# An antibody Fv against the helical face of a kinesin light chain

The binder covers a mostly helical surface of the kinesin light chain from Adineta steineri, where charged and amide side chains lie among tyrosines and aliphatic residues. All structures and outcomes here are computed, and none has been checked by experiment.

Target, possibly a single domain: MSVSHQSMKEYSTAPDYYKKALAIQNKSLPSTHPNIATTYNSMATVLVNLEDYENALKYEQRAVDIANQTVAPNHPHLVTFNDYYERINIKVQSMKNK

Starting design: VH: EVQLVESGGGLIQPGGSLRLSCVVSGFTVSYNRMSWIRQAPGKGLEWVSVIERLSSPKYADSVKGRFTISRDSSQNTLYLQMNSLRAEDTAVYYCARTFFTDGAWGQGTLVTVSS VL: DIQMTQSPSPLSASVGDRVTITCQASQDVYVWLNWYQQKPGKAPKLLIHDASSLQAGVPSRFSGSGSGTDFTFTISSLQPEDIATYYCQQEDKAPYTFGGGTKVEIK

A model of the two together, with the target as the first chain:
């Protein structure tokens, strides 16, 4: 059995899980809370695995935007979110240039 | 405290040029996605332009080639250079951080293009 | 360009009424849709982002729903201070177009 097949099935239902998590977090946490940024980054990862790169990029932008407001420019979280954003963006741009 | 203050609006003849400024405090302009939005008197909102951290600026078709968005990190200021102005460019111009969590907007500056 | 069609416009209702405004995109914008409130002489105020996420400090009588091309904005019980023009905006692809606006008035 392939881990990729089971992971793809789990990823197809995962966006609804993270949308529900965001709704709960938004009620109990400030909008710039690091857990909200992590949830956006997780949503981006899910959408990358579903090959929905344009929407993945937008979720990762939200993680970057929160980190930009809450941590220093060289903080590990911001560096990590920016690096992932850049990788997704390269993929998005390559699809447009075909 | 986040504040965005636009200036540079005024009365200008068609074909003229103006530069709008948006002085920002409470966050760093160069780290954020910044936009210009305009509203003609009695009309709805129209998106004009965006400048982002990692990609080229984008413009509405109606202003492309005539307007240039830019920023100056040392003064924490966003600009809109408006050339070849037309009567239909008459509007209140808002600068905004188009960040989903606070949606910060300035108060607007009026540009009137009239002979 | 993605065209945003907003209805009704205008809208008159009584205090306490449930108010519903719809916004239709000419193509799929996923959840990348915002709702703004603008009172006369003021800058627009973001109420809802990502179709259904309420901004901090926005009263719970405001809500949004939808995805893809069809979106709904609801005021569950209209209050006098809710007199304003309401705009949807897609934030999926530039140009990030706005709907034409819905002016809400109290009868």
């Amino acid at each position: 059995m392939s881990v990729s097949h089971q992971s793809m099935k789990e990823y197809s239902t995962a966006p609804d899980y993270y949308k529900k998590a965001l709704a709960i977090q938004n009620k109990s946490l400030p909008s710039t809370h690091p857990n909200i940024a992590t949830t956006y980054n997780s949503m981006a990862t899910v959408l990358v695995n579903l090959e929905d790169y344009e929407n993945a990029l937008k979720y990762e932008q939200r993680a970057v935007d929160i980190a930009n407001q809450t941590v220093a420019p060289n903080h590990p979280h911001l560096v990590t979110f920016n690096d992932y954003y850049e990788r997704i963006n390269i993929k998005v741009q390559s699809m447009k240039n075909k | 405290e986040v504040q965005l203050v636009e200036s540079g609006g005024g009365l200008i003849q068609p074909g003229g040029s103006l530069r709008l400024s948006c002085v920002v405090s409470g966050f760093t302009v160069s780290y954020n996605r910044m936009s210009w939005i305009r509203q003609a008197p009695g009309k709805g909102l129209e998106w004009v332009s965006v400048i982002e951290r990692l990609s080229s600026p984008k413009y509405a078709d109606s202003v492309k080639g005539r307007f240039t968005i830019s920023r100056d990190s040392s003064q924490n200021t966003l600009y809109l250079q408006m050339n070849s102005l037309r009567a239909e460019d008459t509007a209140v111009y808002y600068c905004a951080r188009t960040f989903f969590t606070d949606g910060a907007w300035g108060q607007g500056t009026l540009v009137t293009v009239s002979s | 360009d993605i065209q945003m069609t907003q209805s009704p416009s205008p809208l008159s209702a009584s205090v306490g009424d449930r108010v519903t405004i719809t916004c239709q995109a000419s193509q799929d914008v996923y959840v990348w849709l915002n709702w703004y409130q603008q009172k006369p002489g003021k800058a627009p105020k973001l109420l809802i982002h990502d179709a259904s996420s309420l901004q901090a400090g926005v009263p719970s009588r405001f809500s949004g729903s939808g995805s893809g091309t069809d979106f709904t904005f609801t005021i569950s019980s209209l209050q006098p201070e809710d007199i304003a023009t309401y705009y949807c905006q897609q934030e999926d692809k530039a140009p990030y177009t706005f709907g034409g606006g819905t002016k809400v008035e109290i009868k």

H: and L: mark the binder's heavy and light chains, each numbered sequentially, and unprefixed residues belong to the target. The starting design is the first lead.

## The light-chain loops and CDR-H3

Problem: L:W32 hydrogen-bonds to N55 and lies against K58, Y59 and R62, while L:K93 forms a salt bridge with E54. What does L:W32→D/L:K93→H do?

Solution: Predicted binding is sharply reduced, and no reliable pose emerges. Aspartate probably cannot replace the broad indole surface, though losing the lysine's charge may also matter.

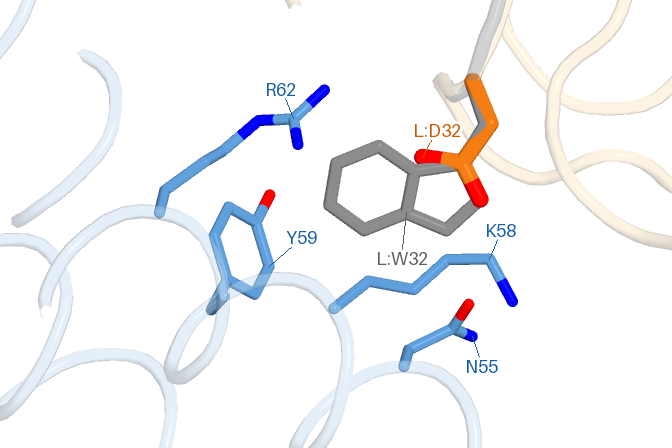
L:W32→D beside N55, K58, Y59 and R62, with the old side chain gray, the new orange and the target blue. Throughout, dashed lines are the polar contacts of just the one model drawn; the discussion ignores those that don't recur across predictions.

Problem: H:Y31 touches P73 and makes a backbone hydrogen bond with N68, and H:F99 rests on D65 and Q69. H:T101 grazes S31, T32 and Q69, as L:E91 does K58 and R62. How does H:Y31→H/H:F99→Q/H:T101→N/L:E91→W fare?

Solution: It outperforms the start in silico and becomes the current lead. H:Q99 hydrogen-bonds to D65, H:H31 has no lasting contact, and H:N101 and L:W91 only brush S31 and K58, respectively. An amide may suit the acidic D65 better than a phenyl ring, but no mutation can be credited alone.

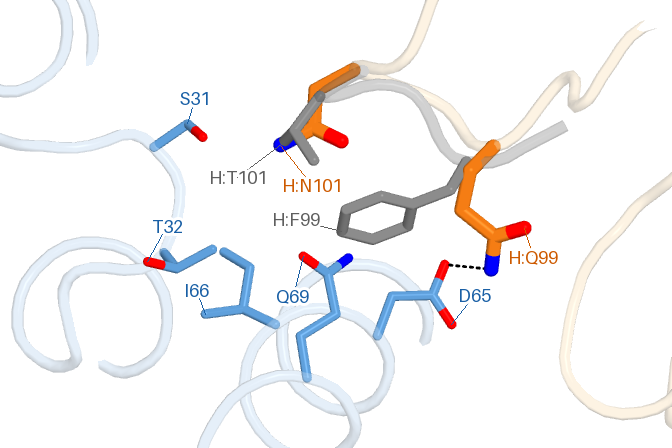
H:F99→Q/H:T101→N near S31, D65 and Q69.

Problem: H:R53 skims Q61, V64, N68 and N82, H:L54 leans on Y85, and H:N101 brushes S31. L:D92 holds K58 by a salt bridge and a backbone hydrogen bond. What follows from H:R53→S/H:L54→Y/H:N101→L/L:D92→Y?

Solution: The calculation disfavors this candidate. In a shifted pose, H:S53 disengages, H:Y54 spreads over N82, Y85 and E86, and H:L101 reaches I66 and Q69. L:Y92 meets E54 and keeps the backbone bond but not the salt bridge. That loss, looser CDR-L1 packing and the approach of H:R33 to the likewise positive R62 may outweigh the gains.

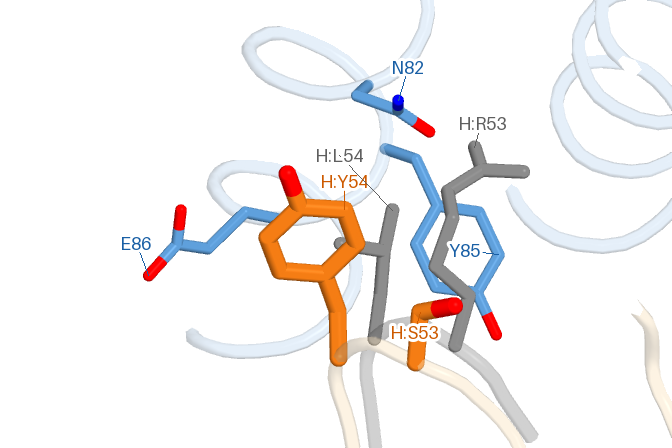
H:R53→S/H:L54→Y with N82, Y85 and E86.

## Around R62

Problem: L:Y30 lies against N55 and Y59, and L:D50 pairs with R62. What is the effect of L:Y30→L/L:D50→A?

Solution: The pair is predicted to destabilize the complex severely, leaving the binder's placement uncertain. An aromatic ring and the arginine's countercharge vanish together, and either loss could be responsible.

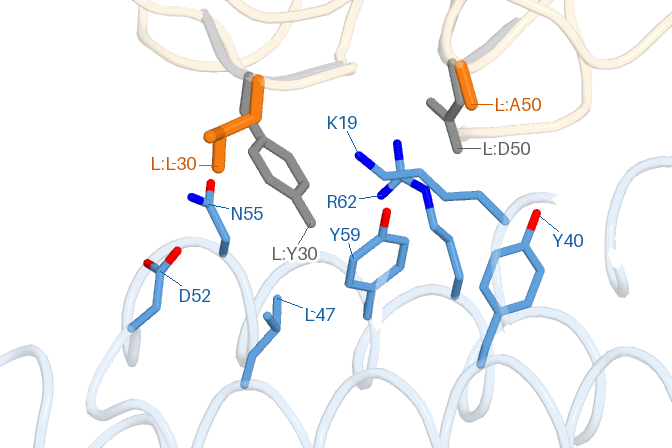
L:Y30→L/L:D50→A near N55, Y59 and R62.

Problem: H:F100 sits against Y40, R62 and I66, and L:Y30 against N55 and Y59. How does H:F100→Q/L:Y30→A compare with the current lead?

Solution: It underperforms badly in silico, without a dependable pose. Removing both rings probably strips packing surface from separate parts of the interface.

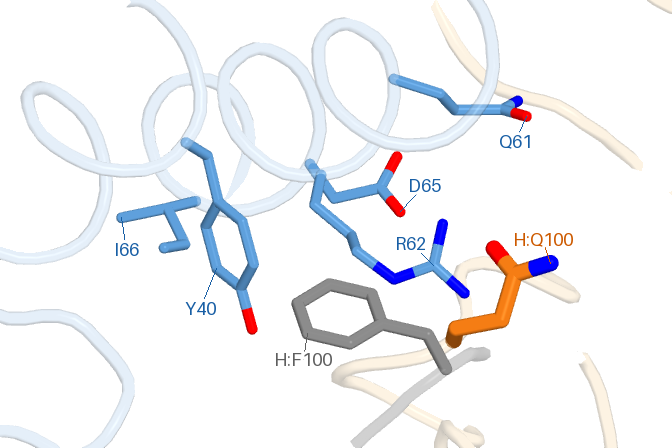
H:F100→Q among Y40, R62 and I66.

Problem: H:F100 and L:D50 both engage R62, while H:N101 and L:L54 lightly touch S31 and N26, respectively. What comes of H:F100→M/H:N101→D/L:D50→Y/L:L54→F?

Solution: Predicted binding falls steeply, and the new contacts cannot be assigned. A plausible cause is that R62 loses both an aromatic neighbor and its acidic partner.

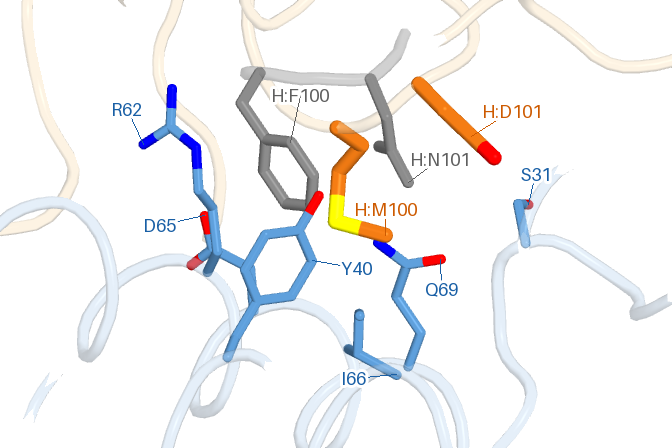
H:F100→M/H:N101→D near S31, Y40, R62 and I66.

Problem: H:L54 contacts Y85, and H:F100 contacts Y40, R62 and I66. What happens with H:L54→M/H:F100→W?

Solution: Predicted binding is improved, making this the current lead. H:W100 keeps the phenylalanine's contacts, adds D65 and hydrogen-bonds to Y40. H:M54 reaches Q61 and V64 as well as Y85. Elsewhere, H:E52 gains a hydrogen bond to Q61 and H:H31 settles against Q69. The larger ring with its NH donor and the longer, flexible methionine seem to fit more fully, though their shares are unknown.

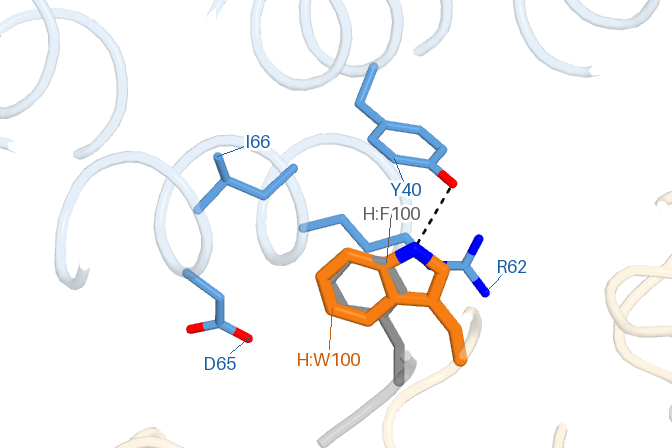
H:F100→W among Y40, R62, D65 and I66.

Problem: H:R53 now rests on N68, H:W100 bonds to Y40, L:V31 grazes K19 and Y59, and L:D50 pairs with R62. Where does H:R53→Q/H:W100→F/L:V31→A/L:D50→E land?

Solution: It is strongly disfavored by the calculation, which finds no convincing arrangement. Phenylalanine lacks the indole's donor, and glutamate may place its charge too far out, but neither explanation is tested separately.

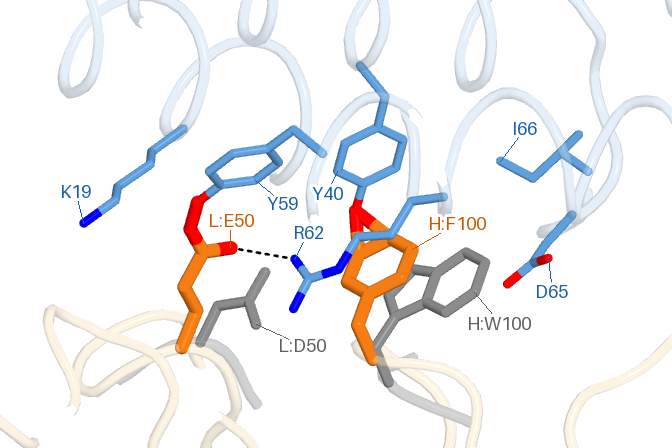
H:W100→F/L:D50→E near Y40, Y59 and R62.

## CDR-L1 and the heavy-chain contacts at N68 and Q69

Problem: H:N32 skims Q69, L:W32 covers N55, K58 and Y59, and L:D50 and L:D92 pair with R62 and K58, respectively. What does H:N32→I/L:W32→P/L:D50→S/L:D92→T yield?

Solution: Predicted binding is greatly reduced, with no trustworthy pose. Removing the indole and both acids probably leaves the light chain little grip, and proline may also distort its loop.

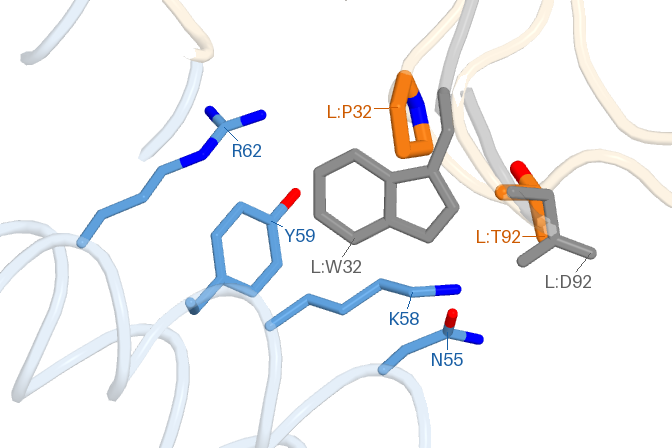
L:W32→P/L:D92→T beside N55, K58 and Y59.

Problem: H:R53 touches N68, and L:W32 hydrogen-bonds to N55 while lying on K58 and Y59. How about H:R53→K/L:W32→I?

Solution: The candidate underperforms by a wide margin in silico and cannot be placed reliably. Lysine preserves the charge, so suspicion falls mainly on isoleucine, which has neither a flat face nor a side-chain donor.

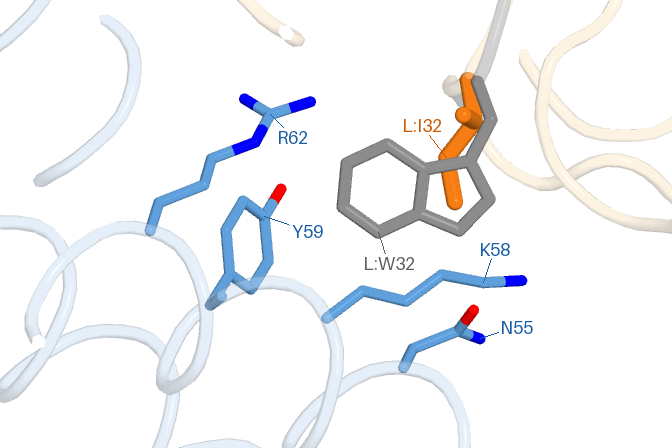
L:W32→I beside N55, K58 and Y59.

Problem: H:H31 contacts Q69, H:R53 contacts N68, H:Q99 now only brushes D65 and Q69, and H:W100 bonds to Y40. What results from H:H31→Y/H:R53→K/H:Q99→F/H:W100→F?

Solution: A large destabilization of the complex is predicted. H:Y31 regains N68 and P73, H:K53 hardly reaches N68, and H:F99 makes a backbone hydrogen bond with R62. H:F100 leaves Y40 and R62 for T32 and Q69, while H:E52 and H:M54 lose Q61. New hydrogen bonds to Q69 apparently do not make up for these losses.

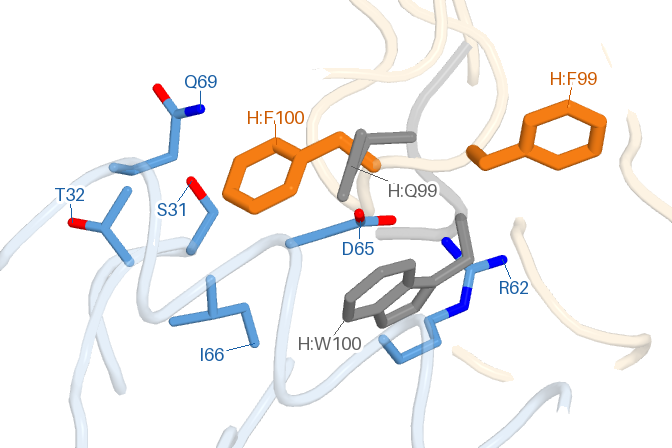
H:Q99→F/H:W100→F near T32, R62, D65 and Q69.

Problem: H:N32 and H:Q99 both graze Q69, the latter also D65. L:Y30 lies on L47, N55 and Y59, and L:W32 on N55, K58 and Y59. How does H:N32→K/H:Q99→D/L:Y30→R/L:W32→Y perform?

Solution: The calculation heavily disfavors it and settles on no clear pose. Aspartate may repel D65, and CDR-L1 gives up much of its aromatic surface.

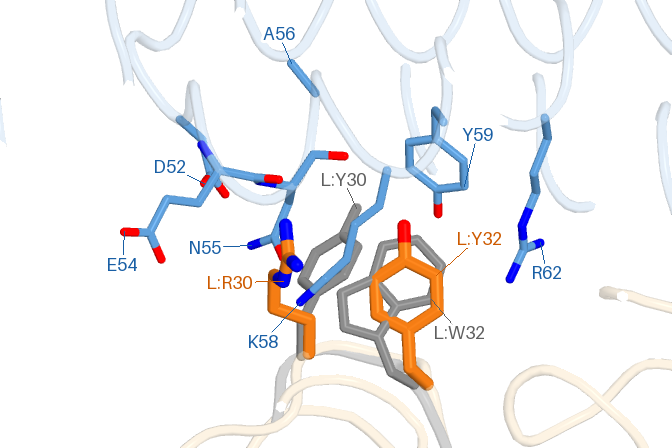
L:Y30→R/L:W32→Y near N55, K58 and Y59.

Problem: H:N32 skims Q69, H:E52 bonds to Q61, L:W32 bonds to N55, and L:D92 pairs with K58. What is predicted for H:N32→D/H:E52→T/L:W32→G/L:D92→E?

Solution: Binding is predicted to be far weaker, and the geometry is unresolved. Glycine probably leaves a gap where the indole was, while altered side-chain lengths may disturb the bonds to Q61 and K58.

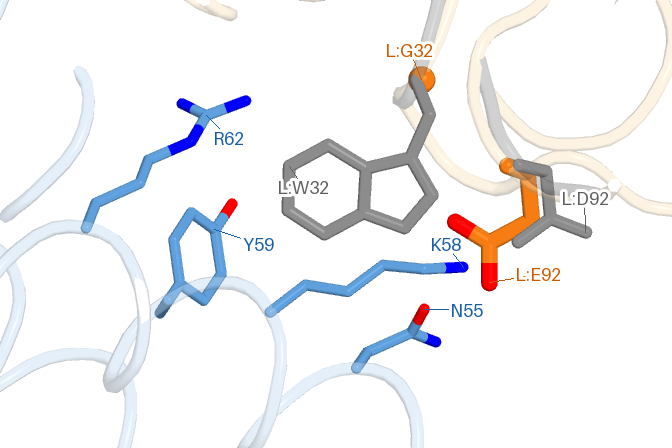
L:W32→G/L:D92→E beside N55, K58 and Y59.

Problem: H:R53 leans on N68, and L:Y30 on L47, N55 and Y59. What does H:R53→K/L:Y30→A change?

Solution: Predicted binding is reduced. H:K53 and L:A30 keep only glancing contact with N68 and N55, respectively, and H:H31 loses Q69, so thinner packing is the likely cause. Because a pose survives, H:F100→Q and L:W32→I look more responsible for the earlier collapses, although the former was tried on a different lead.

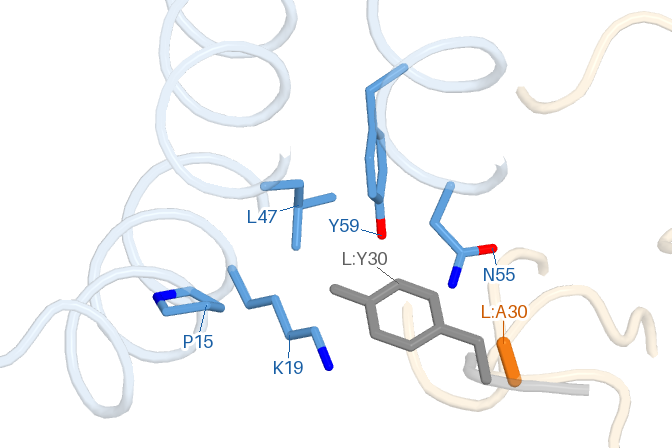
L:Y30→A near L47, N55 and Y59.

Problem: Starting from those same contacts with N68 and with L47, N55 and Y59, how does H:R53→W/L:Y30→G fare?

Solution: In silico, it greatly underperforms the current lead. H:W53 covers V64 and N68, but L:G30 holds nothing steadily, H:H31 trades Q69 for N68, and the salt bridge from L:K93 to E54 disappears. Glycine may loosen the loop as well as removing the ring.

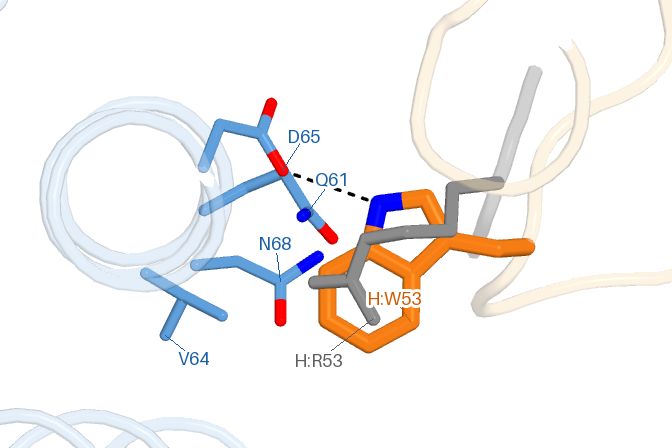
H:R53→W near Q61, V64 and N68.

Problem: H:R53 contacts N68, while L:W32 bonds to N55 and covers K58 and Y59. What about H:R53→H/L:W32→Y?

Solution: These mutations are predicted to destabilize the complex greatly. Yet H:H53 hydrogen-bonds to N68, and L:Y32 reproduces the tryptophan's contacts. The bridge from L:K93 to E54 is lost, but the contacts do not readily explain so large a drop.

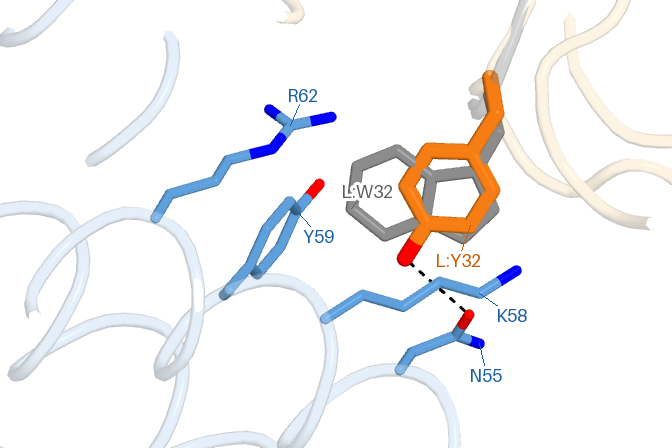
L:W32→Y beside N55, K58 and Y59.

## CDR-H2 at Q61 and Y85

Problem: H:E52 bonds to Q61, and H:M54 spans Q61, V64 and Y85. H:N101 brushes S31, as L:V31 does K19 and Y59. What does H:E52→Y/H:M54→Y/H:N101→T/L:V31→S bring?

Solution: Predicted binding drops far below that of the current lead, with no credible pose. Two bulky rings so close together may crowd the surface around Q61.

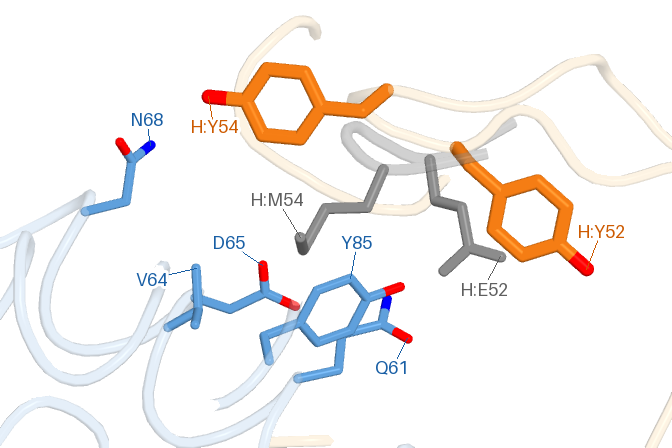
H:E52→Y/H:M54→Y near Q61, V64 and Y85.

## The whole interface

The best design carries H:Y31→H/H:F99→Q/H:T101→N/L:E91→W together with H:L54→M/H:F100→W. It far outperforms the start in silico, and its interface is modelled with confidence.

Final design: VH: EVQLVESGGGLIQPGGSLRLSCVVSGFTVSHNRMSWIRQAPGKGLEWVSVIERMSSPKYADSVKGRFTISRDSSQNTLYLQMNSLRAEDTAVYYCARTQWNDGAWGQGTLVTVSS VL: DIQMTQSPSPLSASVGDRVTITCQASQDVYVWLNWYQQKPGKAPKLLIHDASSLQAGVPSRFSGSGSGTDFTFTISSLQPEDIATYYCQQWDKAPYTFGGGTKVEIK

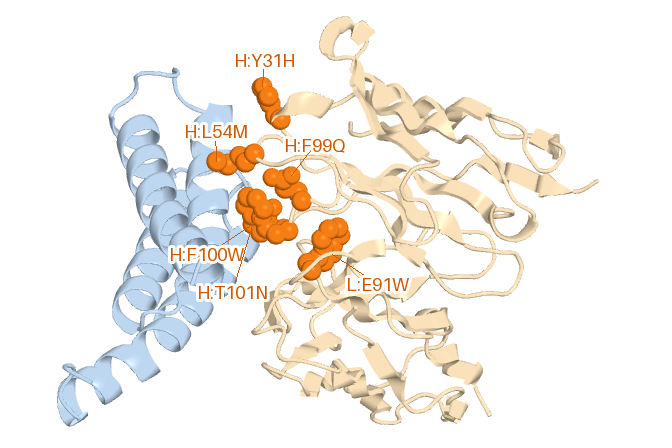
The final complex, with the target pale blue, the binder pale orange and the mutated side chains as orange spheres.

The predictions favor aromatic packing supported by complementary charges. On the heavy chain, they favor tryptophan at H:100, bonded to Y40 and lying over R62, D65 and I66, together with flexible methionine at H:54 across Q61, V64 and Y85. H:E52 supplies a hydrogen bond to Q61, while H:R53 and H:H31 cover N68 and Q69. On the light chain, they favor the rings of L:Y30 and L:W32 over N55 and Y59, aspartates at L:50 and L:92 opposite R62 and K58, and lysine at L:93 opposite E54.

The calculations argue against shrinking those rings, removing the salt bridges or crowding CDR-H2 with tyrosines. Even conservative swaps appear in disfavored candidates, and new contacts do not guarantee a predicted gain. Since every candidate combines mutations, these preferences at individual positions remain inferences.